Side-chain changes in a minibinder against a DUF721 domain-containing protein

The target is a DUF721 domain-containing protein from Candidatus Uhrbacteria, or possibly one domain of it.

Target sequence: MMHSLKDLLPDALRRGRIGREVATIKLIETFNNLAEERLPANRKQDVRAISYKDQILNVACKNNLAAHWVVSQELNLISALSRSVPEAHVLKIKPKNQVSNYDF

Starting binder sequence: SYNLSKKDLKELLRYMINFLEFAIEFLEGSDGSDDDTLDDFDDKVGIIKNILEEIEDEVEDDEELKELFEEVEEKMEKYEKLR

Modelled complex:
Amino acid sequence: MMHSLKDLLPDALRRGRIGREVATIKLIETFNNLAEERLPANRKQDVRAISYKDQILNVACKNNLAAHWVVSQELNLISALSRSVPEAHVLKIKPKNQVSNYDF
Amino acid sequence: SYNLSKKDLKELLRYMINFLEFAIEFLEGSDGSDDDTLDDFDDKVGIIKNILEEIEDEVEDDEELKELFEEVEEKMEKYEKLR
């Protein structure tokens, strides 16, 4: 009975895709939990991870203070993320301006 | 790659619920003008849908997993209705 490598590749590629997607969900929520733990109560909603692409975690920031916090904490956050989600390899955390609920 | 323990599956499903609750609240409070954020949400809902399809058979044996899975499906339906 013949079992060729090509019969296995679609399943292996599909499992690899799902694994990356699971890691993305875990990474986003883990960042949000870390930020919630580390920000004062009145600023806990000022940052929220929204996407992860090409090893860059994009984080919505309500204002320049929130963006500065993300930049200043980047290495500490990457270190904590790599311990909590070792299958993800975050190279950079990028603050993004969020205009809708704050600035005119 | 997706061969997760029962504990890990419960945690993953709860993360999905938390994300969907946030997305629904954002959509209910939004006038629809933030296209970039809504596009990012749509991408994540697509990711959640792919994951649910892959784990559907794995949750059949556990009552708590089935309840969480159904809650994710309910919130996805609500998101899609509002979106």

Every structure and binding effect described here is predicted by computation rather than measured.

The first round makes three changes to the binder: M16I and F22Y in helix 1, and I48V in helix 2. The starting design has no reliable pose, so the old residues have no known partners. With these changes, the predicted affinity for the target falls. The variant cannot be placed reliably either, leaving no contacts to explain the decline, and the starting design remains the parent, the best design so far.

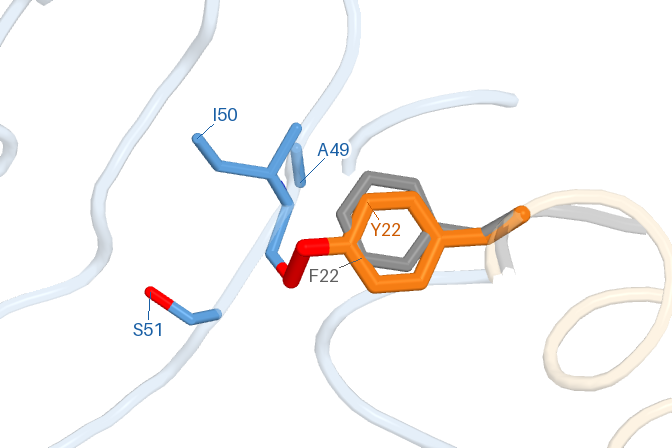
F22Y near target Ala49, Ile50 and Ser51, with the old binder laid onto the new pose, the old side chain gray, the new one orange and target residues blue. In every panel, a dashed line is a polar contact in that particular model; the discussion ignores those that don't recur across predictions.

Round 2 pairs Y2F, in the N-terminal loop, with T37V, in helix 2, again at positions without known partners. Carrying both, the design is predicted to be a stronger binder than the parent, and it takes over. A credible pose emerges, with Phe2 against target Ile18 and Val37 against target Ile50. Each change removes a hydroxyl, which plausibly suits these nonpolar partners, though their contributions cannot be separated.

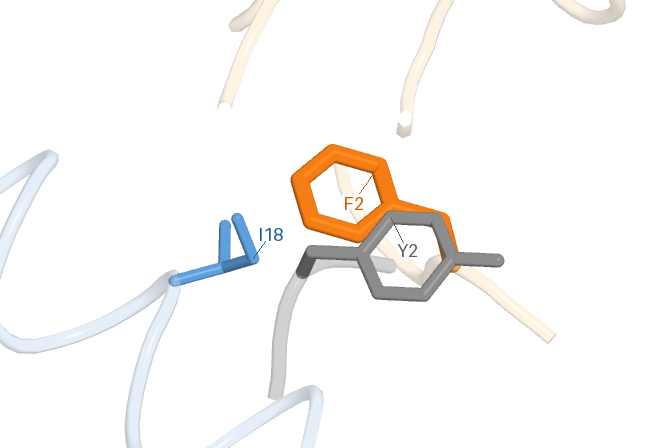
Y2F beside target Ile18, with the old binder laid onto the new pose.

Round 3 tests F2L alone, replacing the ring that rests on target Ile18. The variant's modelled grip is tighter than before, and it becomes the parent. Leu2 keeps that contact. Elsewhere, binder Ile48 reaches target Ile25 and binder Asn18 makes a backbone hydrogen bond with target Arg48, while binder Glu54 stops packing against target Arg14. A branched aliphatic side chain may fit this patch better than a flat ring, letting the helices settle differently.

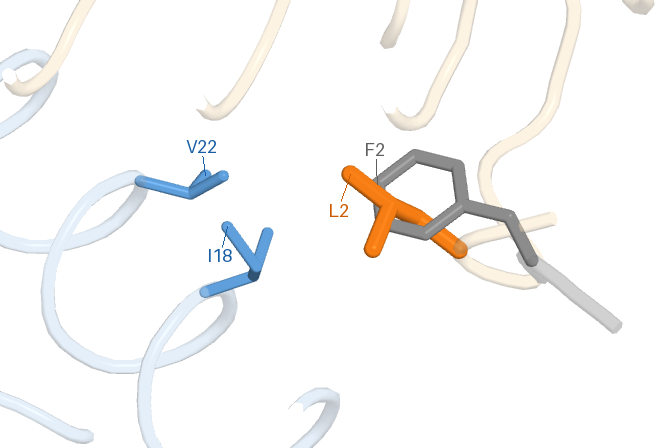
F2L with target Ile18 and Val22, the old binder laid onto the new pose.

Round 4 combines F19Y in helix 1 with D31H in the following loop. Phe19 only grazes target Glu29 and Ile50, and Asp31 grazes target Asn101. In silico, affinity improves greatly over the parent, and both changes are kept. Tyr19 packs against target Ile28 and hydrogen-bonds to the backbone of target Ile50, while His31 stays marginal. Binder Asp40 also gains target Ile50, although the bond from binder Asn18 disappears. The tyrosine is the likelier contributor, since its hydroxyl can anchor the ring to the target's strand, but it is not tested alone.

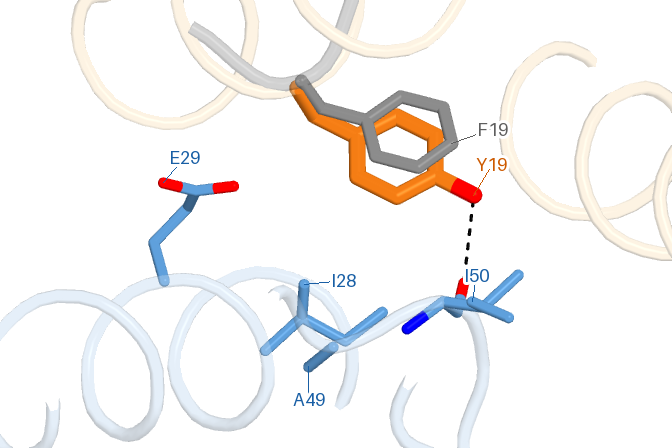
F19Y among target Ile28, Glu29, Ala49 and Ile50.

In round 5, I47G removes a helix 2 side chain that lies against target Glu21 and Ile25. The predicted affinity conferred by I47G roughly equals that of the parent, which is retained. Gly47 hardly reaches target Glu21, and binder Leu12 and Asp40 each lose a packing contact, while binder Glu25 gains target Phe104. That gain may compensate, or Ile47 may contribute less than its position suggests.

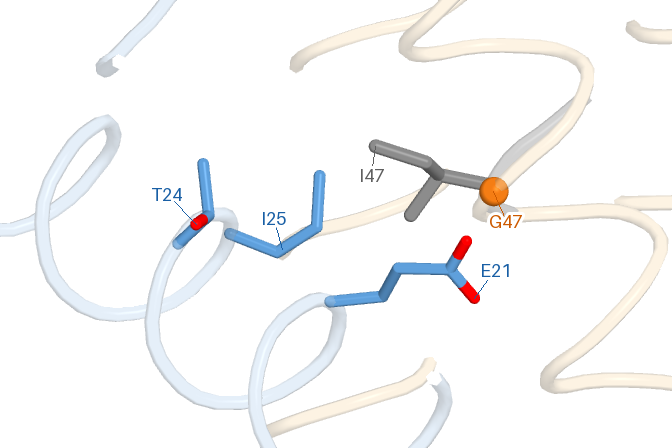
I47G opposite target Glu21, Thr24 and Ile25.

Round 6 introduces D40G and D43R in helix 2. Asp40 packs against target Ile50 and Ser51, hydrogen-bonds to that serine and forms a salt bridge with target Lys96, whereas Asp43 has no lasting partner. Scored against the target, the variant shows a large predicted loss in affinity and is dropped. Gly40 holds no steady contact, and Arg43 sits near target Lys53. Repulsion between these positive charges is a plausible cause, perhaps compounded by leaving target Lys96 without its acidic partner.

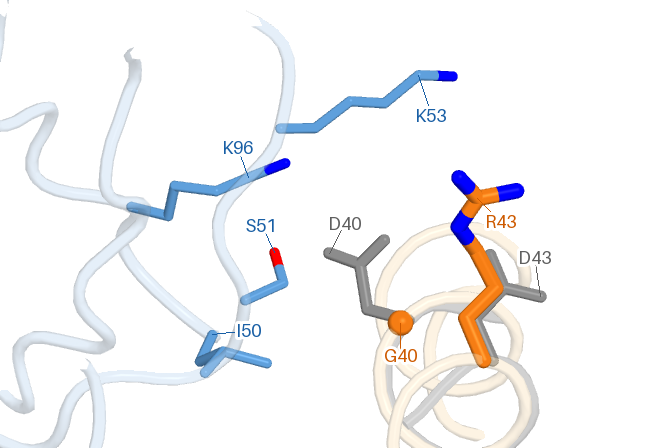
D40G and D43R with target Ile50, Ser51, Lys53 and Lys96.

Round 7 tries S30N in the loop and N50L in helix 2. Ser30 brushes target Asn101, and Asn50 hydrogen-bonds to target Glu21. With this pair, computed affinity falls, so the parent stands. Neither replacement keeps a steady contact, and binder Lys44, Ile47 and Ile48 lose packing against target Thr24 or Ile25. Leucine cannot donate a side-chain hydrogen bond, and losing that link may loosen helix 2.

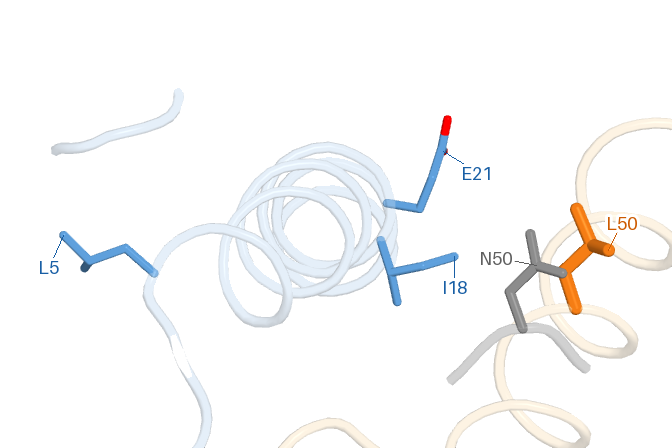
N50L near target Leu5, Ile18 and Glu21.

Round 8 replaces two helix 1 rings through Y15G and F22L. Tyr15 lies against target Lys26 and Glu29, and Phe22 against target Arg48 and Tyr102. Carrying these changes, the design is expected to bind more weakly than the parent and is set aside. Gly15 only skims the target, and Leu22 retains just target Arg48. Binder Glu25 gains a salt bridge to that arginine, but binder Asp40 and Lys44 lose packing. The smaller side chain at 22 and a helix-destabilizing glycine at 15 could each be responsible.

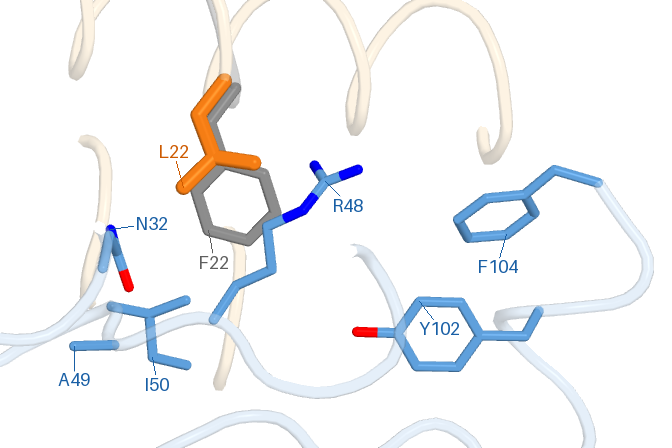
F22L with target residues including Arg48, Ile50 and Tyr102.

Round 9 couples D34N with D40L. Asp34, in the loop, grazes target Val99, while Asp40 bonds to target Ser51 and Lys96. The variant's predicted grip is far looser than before, and it is discarded. It has no dependable pose, so contacts offer no explanation. Removing two negative charges, and putting a bulky hydrophobic group where a lysine's partner was, may disfavor docking.

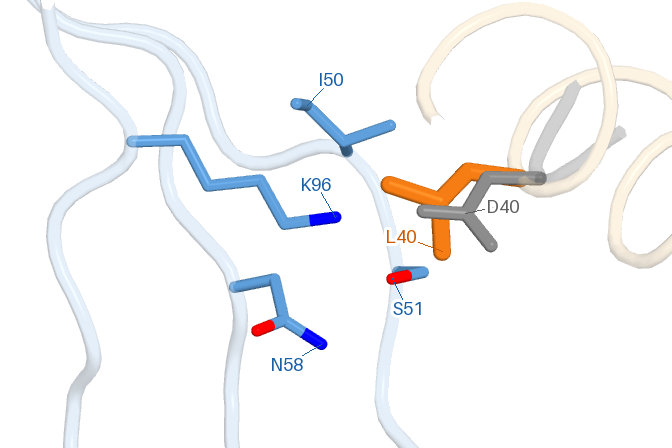
D40L near target Ile50, Ser51, Asn58 and Lys96, with the variant laid onto the parent's pose.

Round 10 brings L12M, Y19F and F26Y to helix 1. Leu12 contacts target Val22 and Ile25, Tyr19 holds target Ile28 and the Ile50 backbone, and Phe26 rests on target Val99. In silico, affinity declines sharply, and the parent stays. Met12 keeps only target Val22, Phe19 makes glancing contacts without the hydrogen bond, and Tyr26 has no steady partner. The result mirrors round 4 and supports a role for the Tyr19 hydroxyl, although the other two changes also shed contacts.

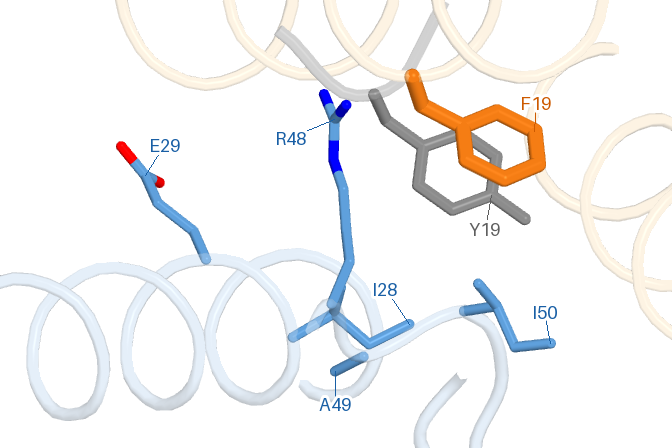
Y19F among target Ile28, Glu29, Arg48, Ala49 and Ile50.

Round 11 applies L2Q, I51L and E54M. Leu2 covers target Ile18 and Val22. In helix 2, Ile51 packs against target Glu21 and Val22, and Glu54 touches target Ile18 and forms a salt bridge with target Arg14. The modelled affinity of this combination trails far behind that of the parent, so it is rejected. No trustworthy pose remains to show why. A polar glutamine on a hydrophobic patch and the removal of a charge pair are both reasonable suspects.

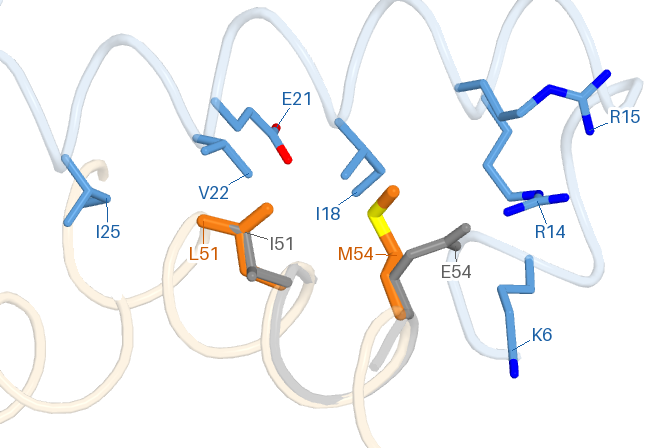
I51L and E54M near target Arg14, Ile18, Glu21 and Val22, with the variant laid onto the parent's pose.

Round 12 alters helix 2 with I47L, E53Q and E54M. Ile47 meets target Glu21 and Ile25, Glu53 has no stable partner, and Glu54 pairs with target Arg14. Scored against the target, the variant shows a large computed loss in affinity and is not kept. Leu47 touches target Glu21 and Thr24, Gln53 brushes target Arg14, and Met54 packs against target Arg14, Arg15 and Ile18. Since position 47 tolerates even glycine, the likelier cost is neutralizing two acids beside the target's arginines, which added packing apparently cannot offset.

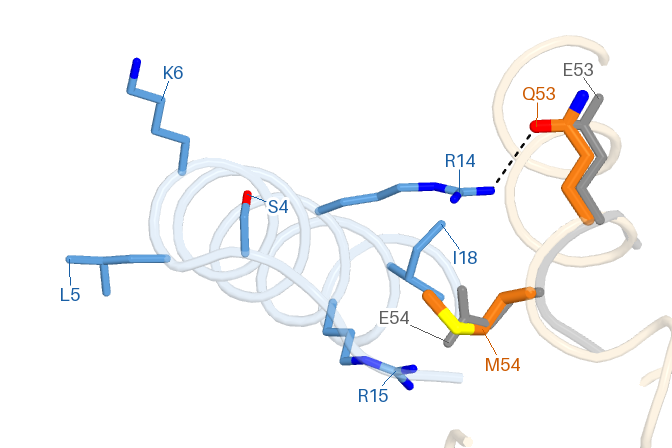
E54M and E53Q with target residues including Arg14, Arg15 and Ile18.

Round 13 makes F41M and E56L, also in helix 2. Phe41 lightly touches target Ile50, and Glu56 has no steady contact. With these changes, predicted affinity falls, and the parent is unchanged. Neither new residue engages the target, and target Ile50 trades contact with binder Asp40 for contact with binder Phe22. These small shifts do not clearly account for the result.

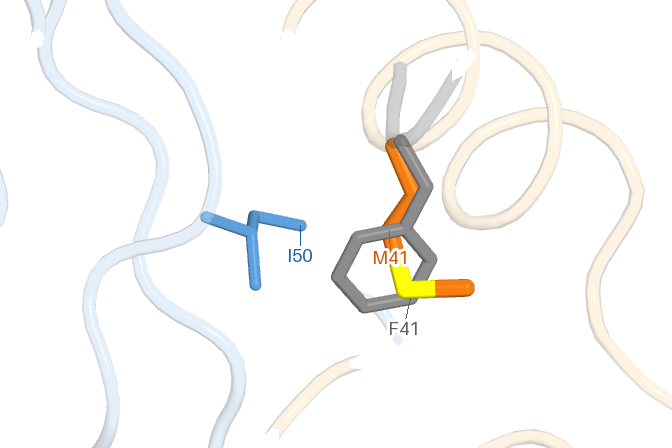
F41M beside target Ile50.

Round 14 joins Y19L to D34G. Tyr19 packs against target Ile28 and bonds to the target's Ile50 backbone, while Asp34 skims target Val99. Carrying the pair, the design is predicted to be a much weaker binder than the parent and is abandoned. Leu19 packs against target Ile25, Ile28 and Glu29 but cannot make the hydrogen bond. Gly34 stays peripheral, binder Asp36 pairs with target Lys96, and binder Lys44 and Ile48 lose packing. Hydrophobic contact alone again seems a poor substitute for tyrosine, though the glycine may share the blame.

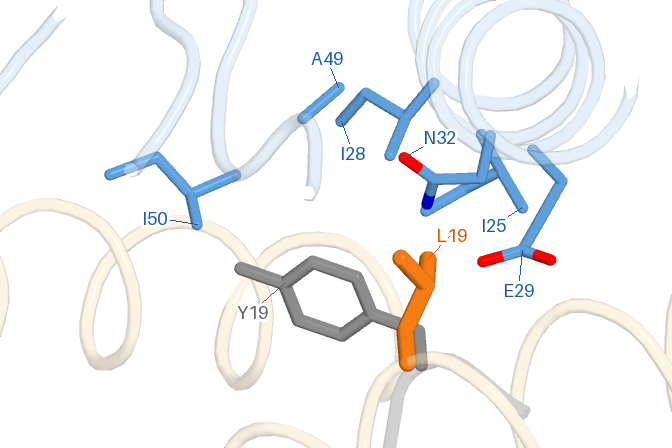
Y19L among target residues including Ile25, Ile28, Glu29 and Ile50.

Round 15 places L12W and M16F in helix 1, where Leu12 lies on target Val22 and Ile25 and Met16 just reaches target Ile25. The variant's modelled grip is much looser than before, and the parent is retained. Trp12 contacts target Ile18 and Val22, and Phe16 contacts target Val22 and Ile25, but the pose shifts. Binder Lys44 leaves target Thr24 and Ile28, and binder Ile47 leaves target Ile25. The two rings probably crowd the target's helix and displace the binder's helix 2.

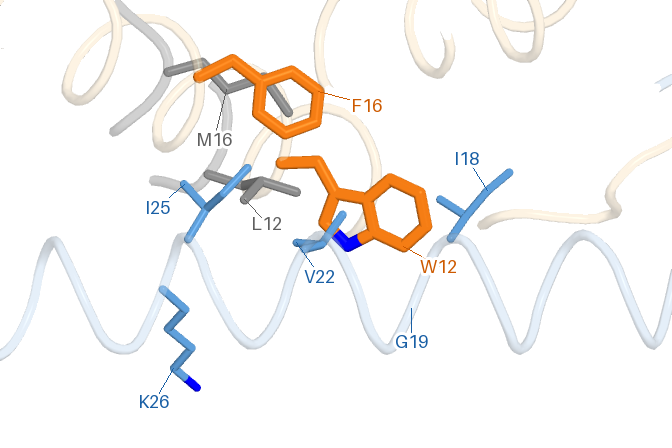
L12W and M16F with target residues including Ile18, Val22 and Ile25.

Round 16 changes the loop with S30G and D34K. Ser30 and Asp34 make faint contact with target Asn101 and Val99, respectively. In silico, affinity declines relative to the parent, and neither change is adopted. Both positions lose their tenuous contacts, while binder Phe22 gains target Ile50. The contacts explain little, though the charge reversal or a more flexible loop could matter.

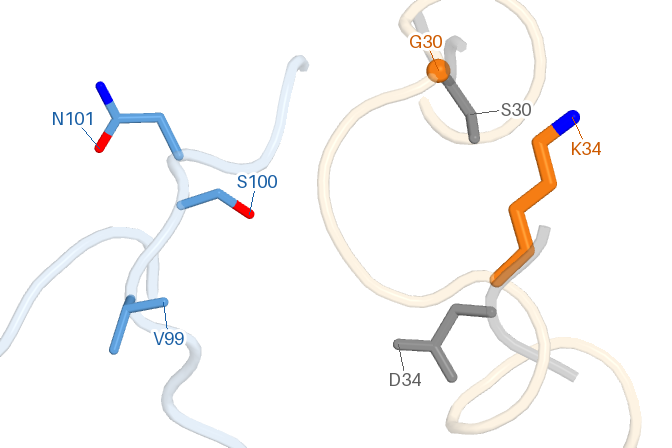
D34K and S30G near target Val99, Ser100 and Asn101.

Round 17 combines Y15A, N18R and D40G. Tyr15 packs against target Lys26 and Glu29, Asn18 touches the same glutamate, and Asp40 bonds to target Ser51 and Lys96. The predicted affinity conferred by the trio exceeds that of the parent, and all three are kept. Ala15 still touches target Glu29, which now forms a salt bridge with Arg18. Gly40 makes little contact, but binder Asp36 and Val37 engage target Lys96, and binder Lys44 hydrogen-bonds to the backbone of target Tyr52. The new charge pair may drive the gain, with alanine making room, though no change is isolated. Unlike in round 6, Asp40 proves dispensable, perhaps because Asp36 takes over its salt bridge and Arg43 is absent.

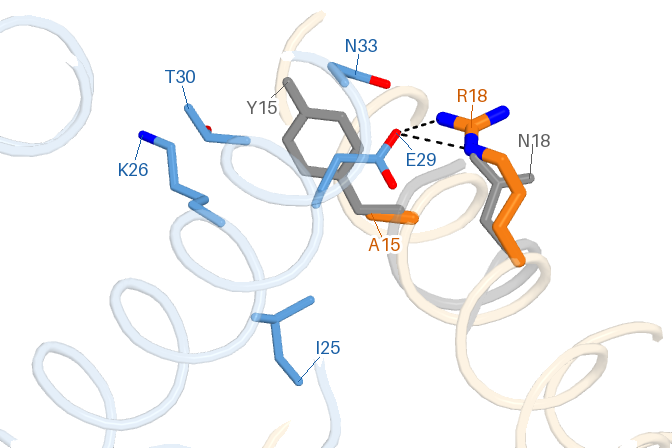
Y15A and N18R with target residues including Ile25, Lys26 and Glu29.

The round 17 design is the best overall, with a confidently modelled interface and a predicted affinity far above that of the start. It carries Y2L (by way of phenylalanine), Y15A, N18R, F19Y, D31H, T37V and D40G.

Final binder sequence: SLNLSKKDLKELLRAMIRYLEFAIEFLEGSHGSDDDVLDGFDDKVGIIKNILEEIEDEVEDDEELKELFEEVEEKMEKYEKLR

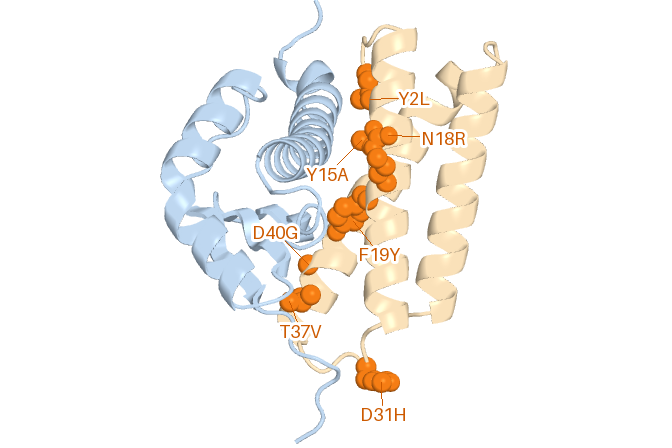
The whole final complex, with the target pale blue, the binder pale orange and side chains that differ from the start as orange spheres.

For this target, the predictions favor moderately sized aliphatic side chains along its helix. Binder Leu2, Leu12, Ile48 and Ile51 together cover target Ile18, Val22 and Ile25, while the side chain at binder position 47 appears optional. At the target's strands, they favor binder Tyr19 and Lys44, which both pack and hydrogen-bond to the backbone, with Val37 and Phe41 against target Ile50 and Phe22 against target Arg48. Complementary polar groups complete the interface: binder Arg18 with target Glu29, binder Asn50 with target Glu21, binder Glu54 with target Arg14, and an acid at binder position 36 or 40 with target Lys96.

The predictions disfavor bulky rings at binder positions 12 and 16 together, a residue without the tyrosine hydroxyl at 19, hydrophobic replacements at 40, 50 or 54, and positive charge facing target Lys53. These cautions come from rounds with several changes at once, so each is an inference about the individual residue.